# Side-chain changes in a nanobody directed at VirB7

The site on the putative type IV secretion lipoprotein VirB7 from Saprospirales poses a mixed chemical problem. Its helices expose aromatic and aliphatic side chains beside acidic, basic and amide groups, so a binder has to cover a nonpolar surface while giving its polar neighbours suitable partners.

Target sequence: MKKNILFLSIAALLAACQPREQAAQQQIREEIAALEKQIIEAEDAGKKPDAAVELVEKTLQYAKQYPQDTLTPNLLFKAADVARGAKEYGKAIQLWGQVWRKYETHPQAPMALFLQGFTFDSDLRKASMAKKYYSQFLQKYPNDPLADQVKQLLSVVDENPEDLVKKFETE

Starting nanobody sequence: EVQLVESGGGLVQPGGSLRLSCVGSGRTSLMYERGWYRQAPGQEPEFLARISTSGSTYYADSVKGRFTISRDLAKSTVYLQMDYLKPEDTAVYYCNADNRRRGLEAWGQGTQVTVSS

A model of the two together, with the target as the first chain:
Amino acid sequence: MKKNILFLSIAALLAACQPREQAAQQQIREEIAALEKQIIEAEDAGKKPDAAVELVEKTLQYAKQYPQDTLTPNLLFKAADVARGAKEYGKAIQLWGQVWRKYETHPQAPMALFLQGFTFDSDLRKASMAKKYYSQFLQKYPNDPLADQVKQLLSVVDENPEDLVKKFETE
Amino acid sequence: EVQLVESGGGLVQPGGSLRLSCVGSGRTSLMYERGWYRQAPGQEPEFLARISTSGSTYYADSVKGRFTISRDLAKSTVYLQMDYLKPEDTAVYYCNADNRRRGLEAWGQGTQVTVSS
Repeated sequence: MKKNILFLSIAALLAACQPREQAAQQQIREEIAALEKQIIEAEDAGKKPDAAVELVEKTLQYAKQYPQDTLTPNLLFKAADVARGAKEYGKAIQLWGQVWRKYETHPQAPMALFLQGFTFDSDLRKASMAKKYYSQFLQKYPNDPLADQVKQLLSVVDENPEDLVKKFETE
Repeated sequence: EVQLVESGGGLVQPGGSLRLSCVGSGRTSLMYERGWYRQAPGQEPEFLARISTSGSTYYADSVKGRFTISRDLAKSTVYLQMDYLKPEDTAVYYCNADNRRRGLEAWGQGTQVTVSS
């Protein structure tokens, strides 16, 4: 009987703490969503650099505090996209790295790994690093629907951009 | 080179819905941001929606809440779901693929959307 009373007391204390923690967690998510809305309305994260920095920092805080939340990998993925839009390429690459390394089976994990490589390829012009990430994509996600396209990108990553432009006849 | 083909246009009553498709061919989808534009006779082209390589979406204010852009990466296809259509939505709708870093841009031939009773 006394042990049963002790269980009830412990359970009551845990129940009283859960609503406060849920409210704090939800508040951080709502703050992130509000910052995201500002950036989307500006149509360019570069036009809202303070909002972009704050969104990234709050998302890192959220991921540290709630690594098991099912929304965490998606929030990290979006924050990386915001960072890339704000030309914070190192942060973008770091955040996408967390997505596929910590959440390997999440639907966005293959795209996150690709986007690390694409950022080295497109924004930083670091072909050797781009090759590393594209090759890792093909090794880790060989059956992903994107694998054939990543293979095509890998085959052209060393080509001079001016020569590549001559190959594509676009207006 | 990328080539784009739109489909799904047609005649619809006000308040109705249409879903446009834009199929891409060649070495395309991951290199390109994809988008939708429209042009009514005698008017300048109007941006409607864009989906970036990462999957982030952007909308013009004139269609926000009524139009939804989406994609199927395996099929190299981008969609525009258009709801609550109005007569002023009547135009030729074009899809676009753009990779500014590599200087690549492609346009479809367009699909007519007519909203009329």

All structures and binding effects described here come from computational prediction, not measurement. Residues are numbered sequentially along each chain, not by an antibody scheme. Each mutant is built on and compared with the current lead, initially the starting nanobody.

## S54Q + Y59F

In the binder's CDR2, S54 hydrogen-bonds to target D81 and lies against target F77 and L115, while binder Y59 only grazes target E43. The pair is predicted to weaken binding. The mutant cannot be placed reliably, so its contacts are unknown. Glutamine may be too long for the serine's niche, although Y59F could also contribute.

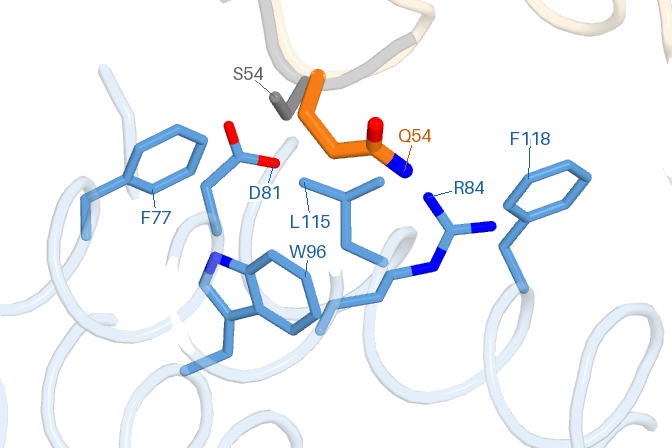
S54Q is overlaid on the lead's pose near target F77, D81 and L115, with the old side chain gray, the new one orange and target residues blue. Here and below, any dashes link polar atoms that lie close in one sampled model; the discussion ignores those that don't recur across predictions.

## L30Q + R101E

CDR1 residue L30 rests on target F114, L146 and Q149. CDR3 residue R101 hydrogen-bonds to the backbone of target S122, near the like-charged target R125. Predicted binding weakens, and no dependable pose emerges. A polar amide on a nonpolar patch may cost more than any relief of charge repulsion, but the two effects are not separated.

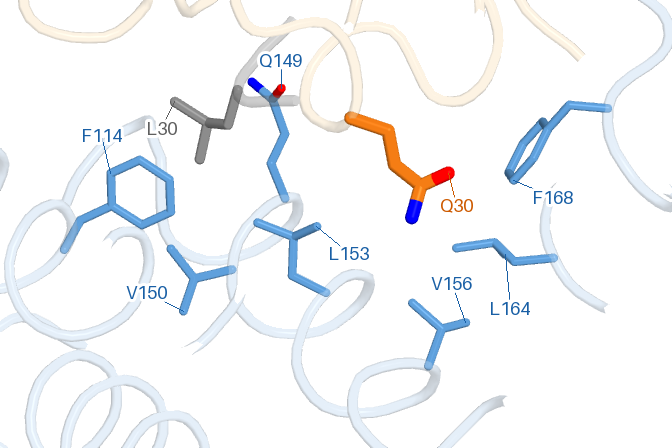
L30Q is superimposed on the lead's pose beside target F114, Q149 and V150.

## L30Y

This edit alone replaces the leucine that contacts target F114, L146 and Q149. Tyrosine is predicted to weaken binding and leaves the binder's placement uncertain. Its rigid, hydroxyl-bearing ring probably fits the patch less well than leucine's branched hydrocarbon.

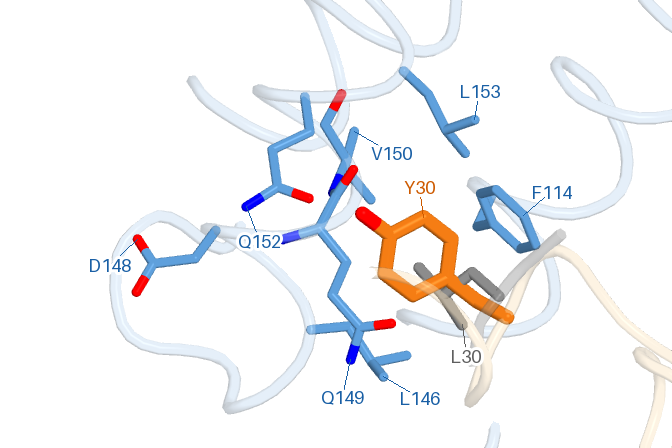
L30Y is laid onto the lead's pose near target F114, L146 and Q149.

## L30R + S54T

Arginine replaces the leucine on target F114 and L146, and threonine replaces the serine bonded to target D81. Together they are predicted to weaken binding, with no trustworthy pose. Charge on the nonpolar patch is a plausible cause, as is crowding by threonine's extra methyl group.

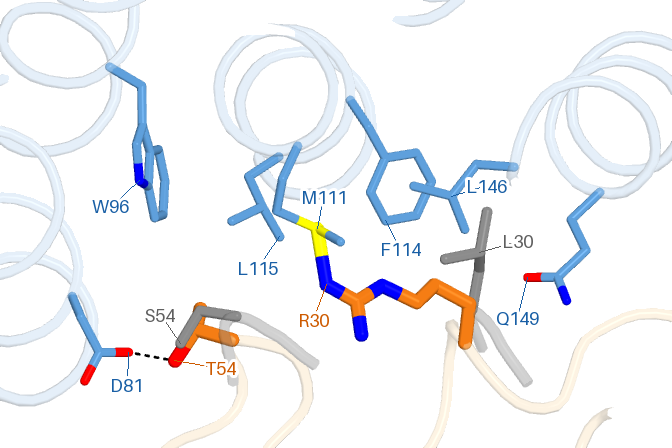
L30R + S54T is shown with target D81, F114, L115 and L146.

## L30A + S52T

The leucine against target F114 and L146 is shortened, and CDR2 residue S52, which just reaches target D81, gains a methyl group. Modelled binding is weaker, and the new contacts cannot be assigned. Alanine probably covers too little of the patch, although a cost from S52T is not excluded.

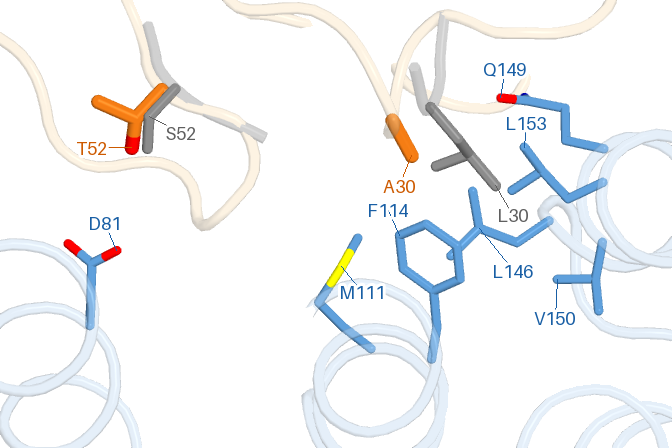
L30A + S52T appears alongside target D81, F114, L146 and Q149.

## R27H + L104W

CDR1 residue R27 brushes target Q152 and V156, and CDR3 residue L104 leans on target F168. This mutant is predicted to leave binding about the same and is not kept. H27 skims target Q152, W104 only grazes target P161 and L164, and binder S54 loses its packing against target F77 and D81. These shifts do not explain the neutral result.

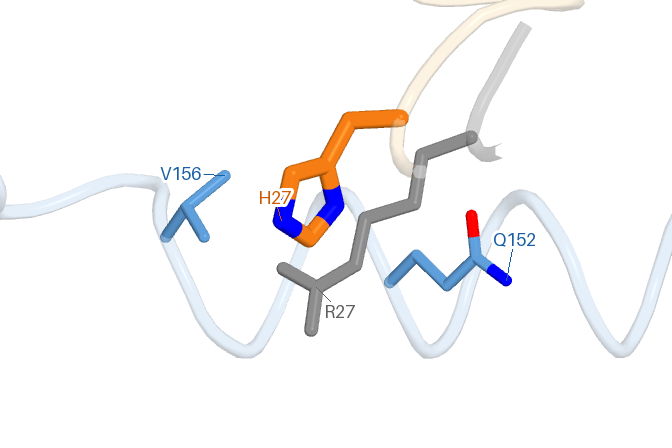
R27H is shown beside target Q152 and V156.

## R27S

Serine replaces the arginine that lightly touches target Q152 and V156. Predicted binding is essentially unchanged, so the starting nanobody remains the current lead. S27 settles against target Q152, suggesting that this pose needs neither length nor charge at that position.

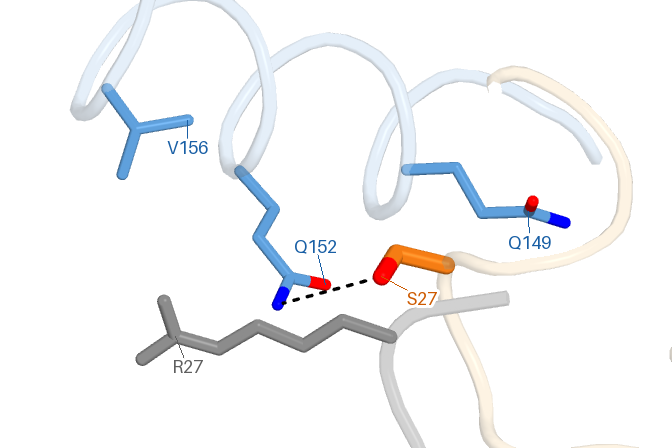
R27S is drawn with target Q149, Q152 and V156.

## L30T + R50H

Binder L30 covers target F114 and L146, whereas CDR2 residue R50 makes marginal contact with target E43. Changing both is predicted to weaken binding, and no reliable pose results. Threonine is shorter and more polar than leucine and may cover the patch poorly, but R50H is not tested alone.

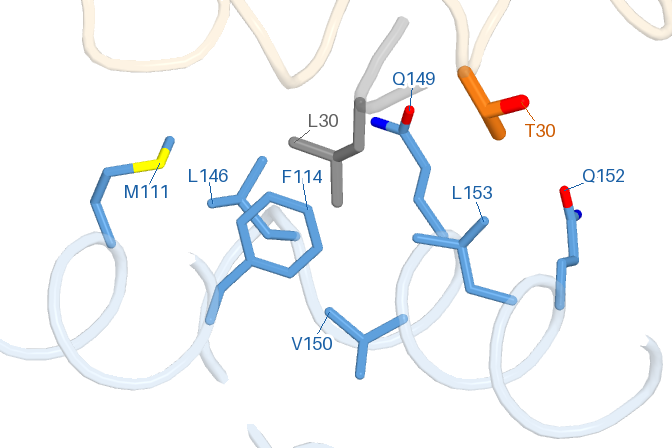
L30T is overlaid on the lead's pose among target F114, L146 and Q149.

## R27L + T53I

Binder R27 sits at the fringe of target Q152 and V156, while CDR2 residue T53 lies against target F114, L115 and F118. The pair is predicted to strengthen binding greatly, and this mutant becomes the current lead.

L27 scarcely reaches target Q152, I53 packs against target F118, and binder S54 loses contact with target F77. The contacts alone do not account for the gain. Exchanging threonine's hydroxyl for hydrocarbon may lower the cost of burying position 53 on a nonpolar surface, although neither edit is isolated.

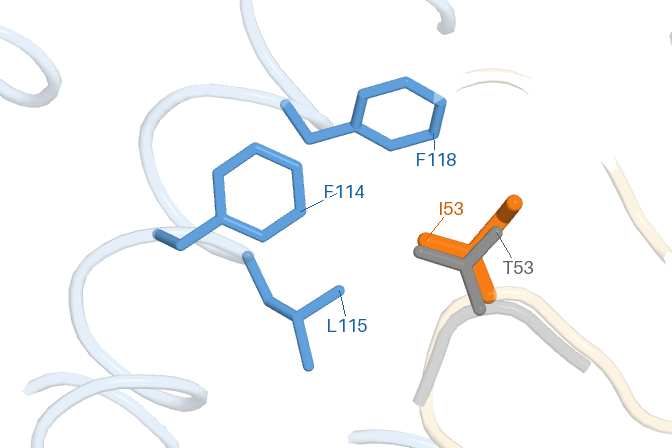
T53I is shown with target F114, L115 and F118.

## L27E + S54N

In the new lead, L27 grazes target Q152, and S54 hydrogen-bonds to target D81 while touching target L115. The edits are predicted to weaken binding sharply, leaving no dependable pose. Asparagine, like glutamine and threonine, may be too bulky at position 54, though the new negative charge at position 27 could also matter.

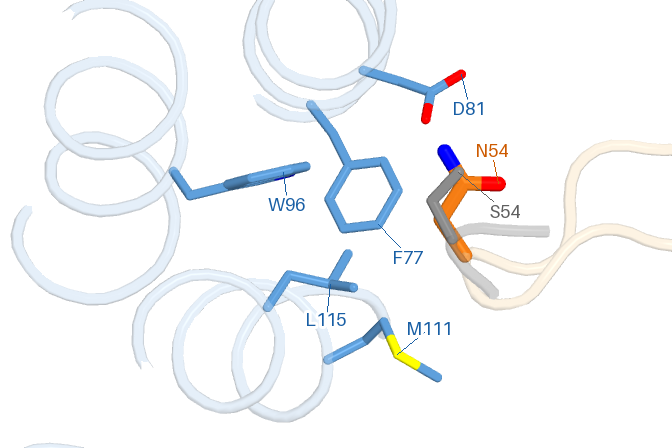
S54N appears near target F77, D81 and L115.

## R101S

Binder R101 contacts target S122 and bonds to its backbone, but holds a positive charge close to target R125. Serine is predicted to strengthen binding, and the edit is carried forward.

S101 hydrogen-bonds to target D123 and, through its backbone, to target R125. Elsewhere, binder N99 gains a hydrogen bond to target S122, while binder I53 and S54 pick up target L115 and F77, respectively. The small neutral side chain probably removes repulsion and lets CDR3 form a better polar network.

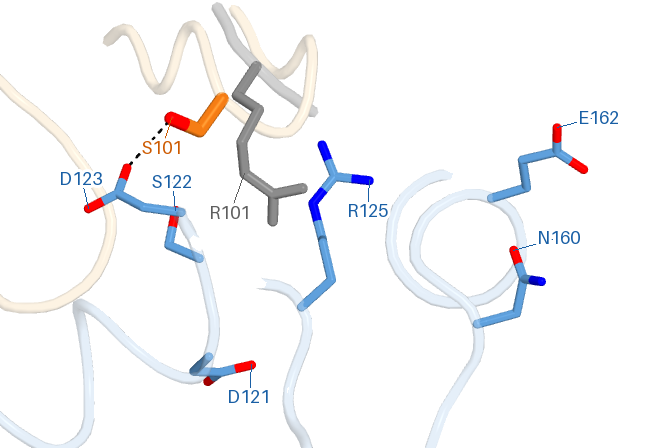
R101S is drawn with target S122, D123 and R125.

## L30K

Binder L30 now nestles among target F114, L146, Q149 and V150. Lysine is predicted to weaken binding severely, and the mutant cannot be positioned with confidence. This single edit suggests that a long hydrocarbon stem does not compensate for bringing a charge into the patch.

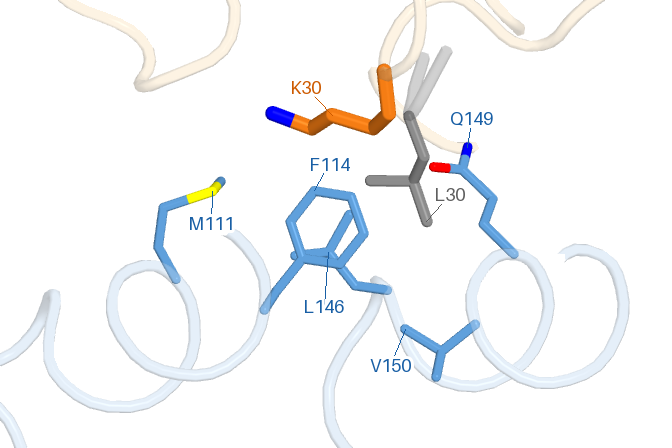
L30K is shown among target F114, L146, Q149 and V150.

## L104Y

In the current lead, L104 rests on target V165. Substituting tyrosine weakens predicted binding. Y104 finds no stable target partner, although binder L30 gains target L153. Loss of the leucine contact is a likely cause; tryptophan also makes little contact here, though with no net penalty in its earlier pairing.

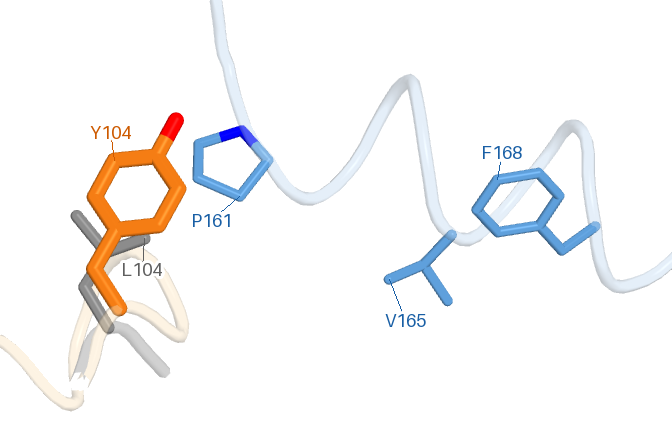
L104Y appears with target P161, V165 and F168.

## L27R + D98R

Binder L27 by now lies against target Q152, L153 and F168, while CDR3 residue D98 has no persistent target contact. Placing arginine at both positions is predicted to strengthen binding substantially, making this mutant the current lead.

The pose shifts, and the restored R27 packs against target Q152 and V156. Binder T28 gains target L153, binder M31 gains target F118 and S122, and binder Y58 leaves target E43. R98 forms no lasting contact, so any contribution is probably indirect, perhaps through loop shape or overall charge. Neither edit can be credited alone.

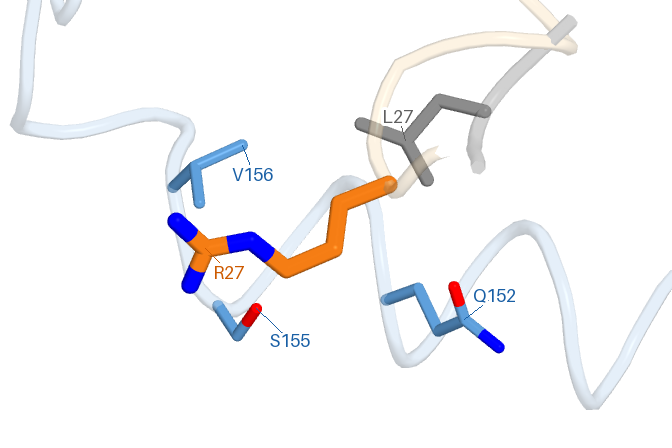
L27R is shown near target Q152, S155 and V156, with the previous binder laid onto the new pose.

## L30I + M31W

In CDR1, L30 contacts target F114, L146, Q149 and V150, and M31 contacts target F118, S122 and L153. Predicted binding weakens greatly, so the current lead stands.

In a shifted pose, I30 keeps only target F114 and Q149, while W31 adds target D121. Binder L73 loses target L146 and its backbone hydrogen bond to target Q149, and binder R27 loses target V156. Binder R50 gains target E43, but binder D61 approaches the like-charged target E41. Isoleucine's different branching, tryptophan's bulk or both may unseat the loop.

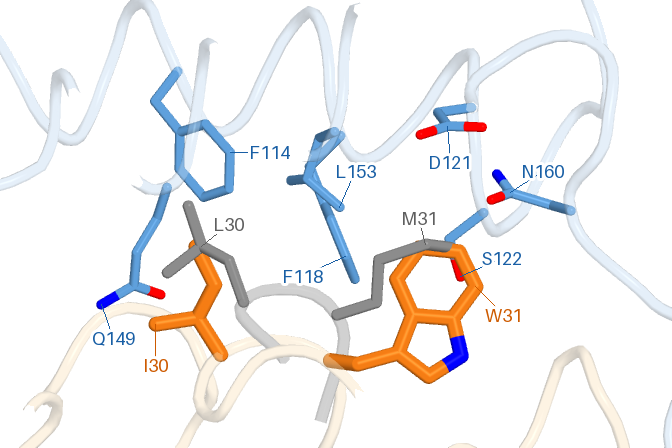
L30I + M31W is drawn with target F114, F118, D121, Q149 and L153.

## The resulting design

The best design overall carries T53I + D98R + R101S, with position 27 back to arginine. It is predicted to bind far more strongly than the starting nanobody, through a confidently modelled interface.

Final sequence: EVQLVESGGGLVQPGGSLRLSCVGSGRTSLMYERGWYRQAPGQEPEFLARISISGSTYYADSVKGRFTISRDLAKSTVYLQMDYLKPEDTAVYYCNARNRSRGLEAWGQGTQVTVSS

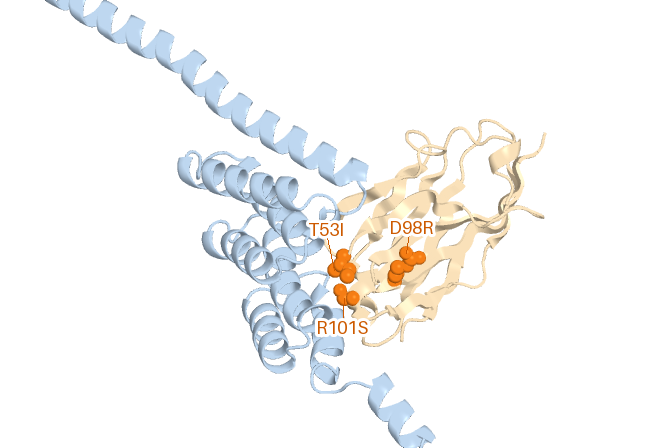
The whole complex shows the target in pale blue and the binder in pale orange, with the side chains changed by T53I + D98R + R101S as orange spheres.

## What this target wants from a binder

The predictions favor well-fitted nonpolar side chains over the target's helices. Binder L30 covers target F114, L146 and V150, binder M31 and I53 share target F118, and framework L73 meets target M111 and L146. Leucine is preferred at position 30: tyrosine and lysine each weaken predicted binding, as does every paired edit that replaces it.

At the polar margins, the predictions favor small hydrogen-bonding groups. Binder S54 and S56 pair with target D81, binder N99 with target S122, and binder S101 with target D123, while binder R102 adds a salt bridge to target D121. Arginines at binder positions 27 and 98 are favored as a pair.

The features to avoid in the binder are charge or an aromatic ring at position 30, arginine at 101 beside target R125, and tyrosine at 104. Larger side chains at 54 and tryptophan at 31 also appear unfavorable, although that evidence comes only from combined edits.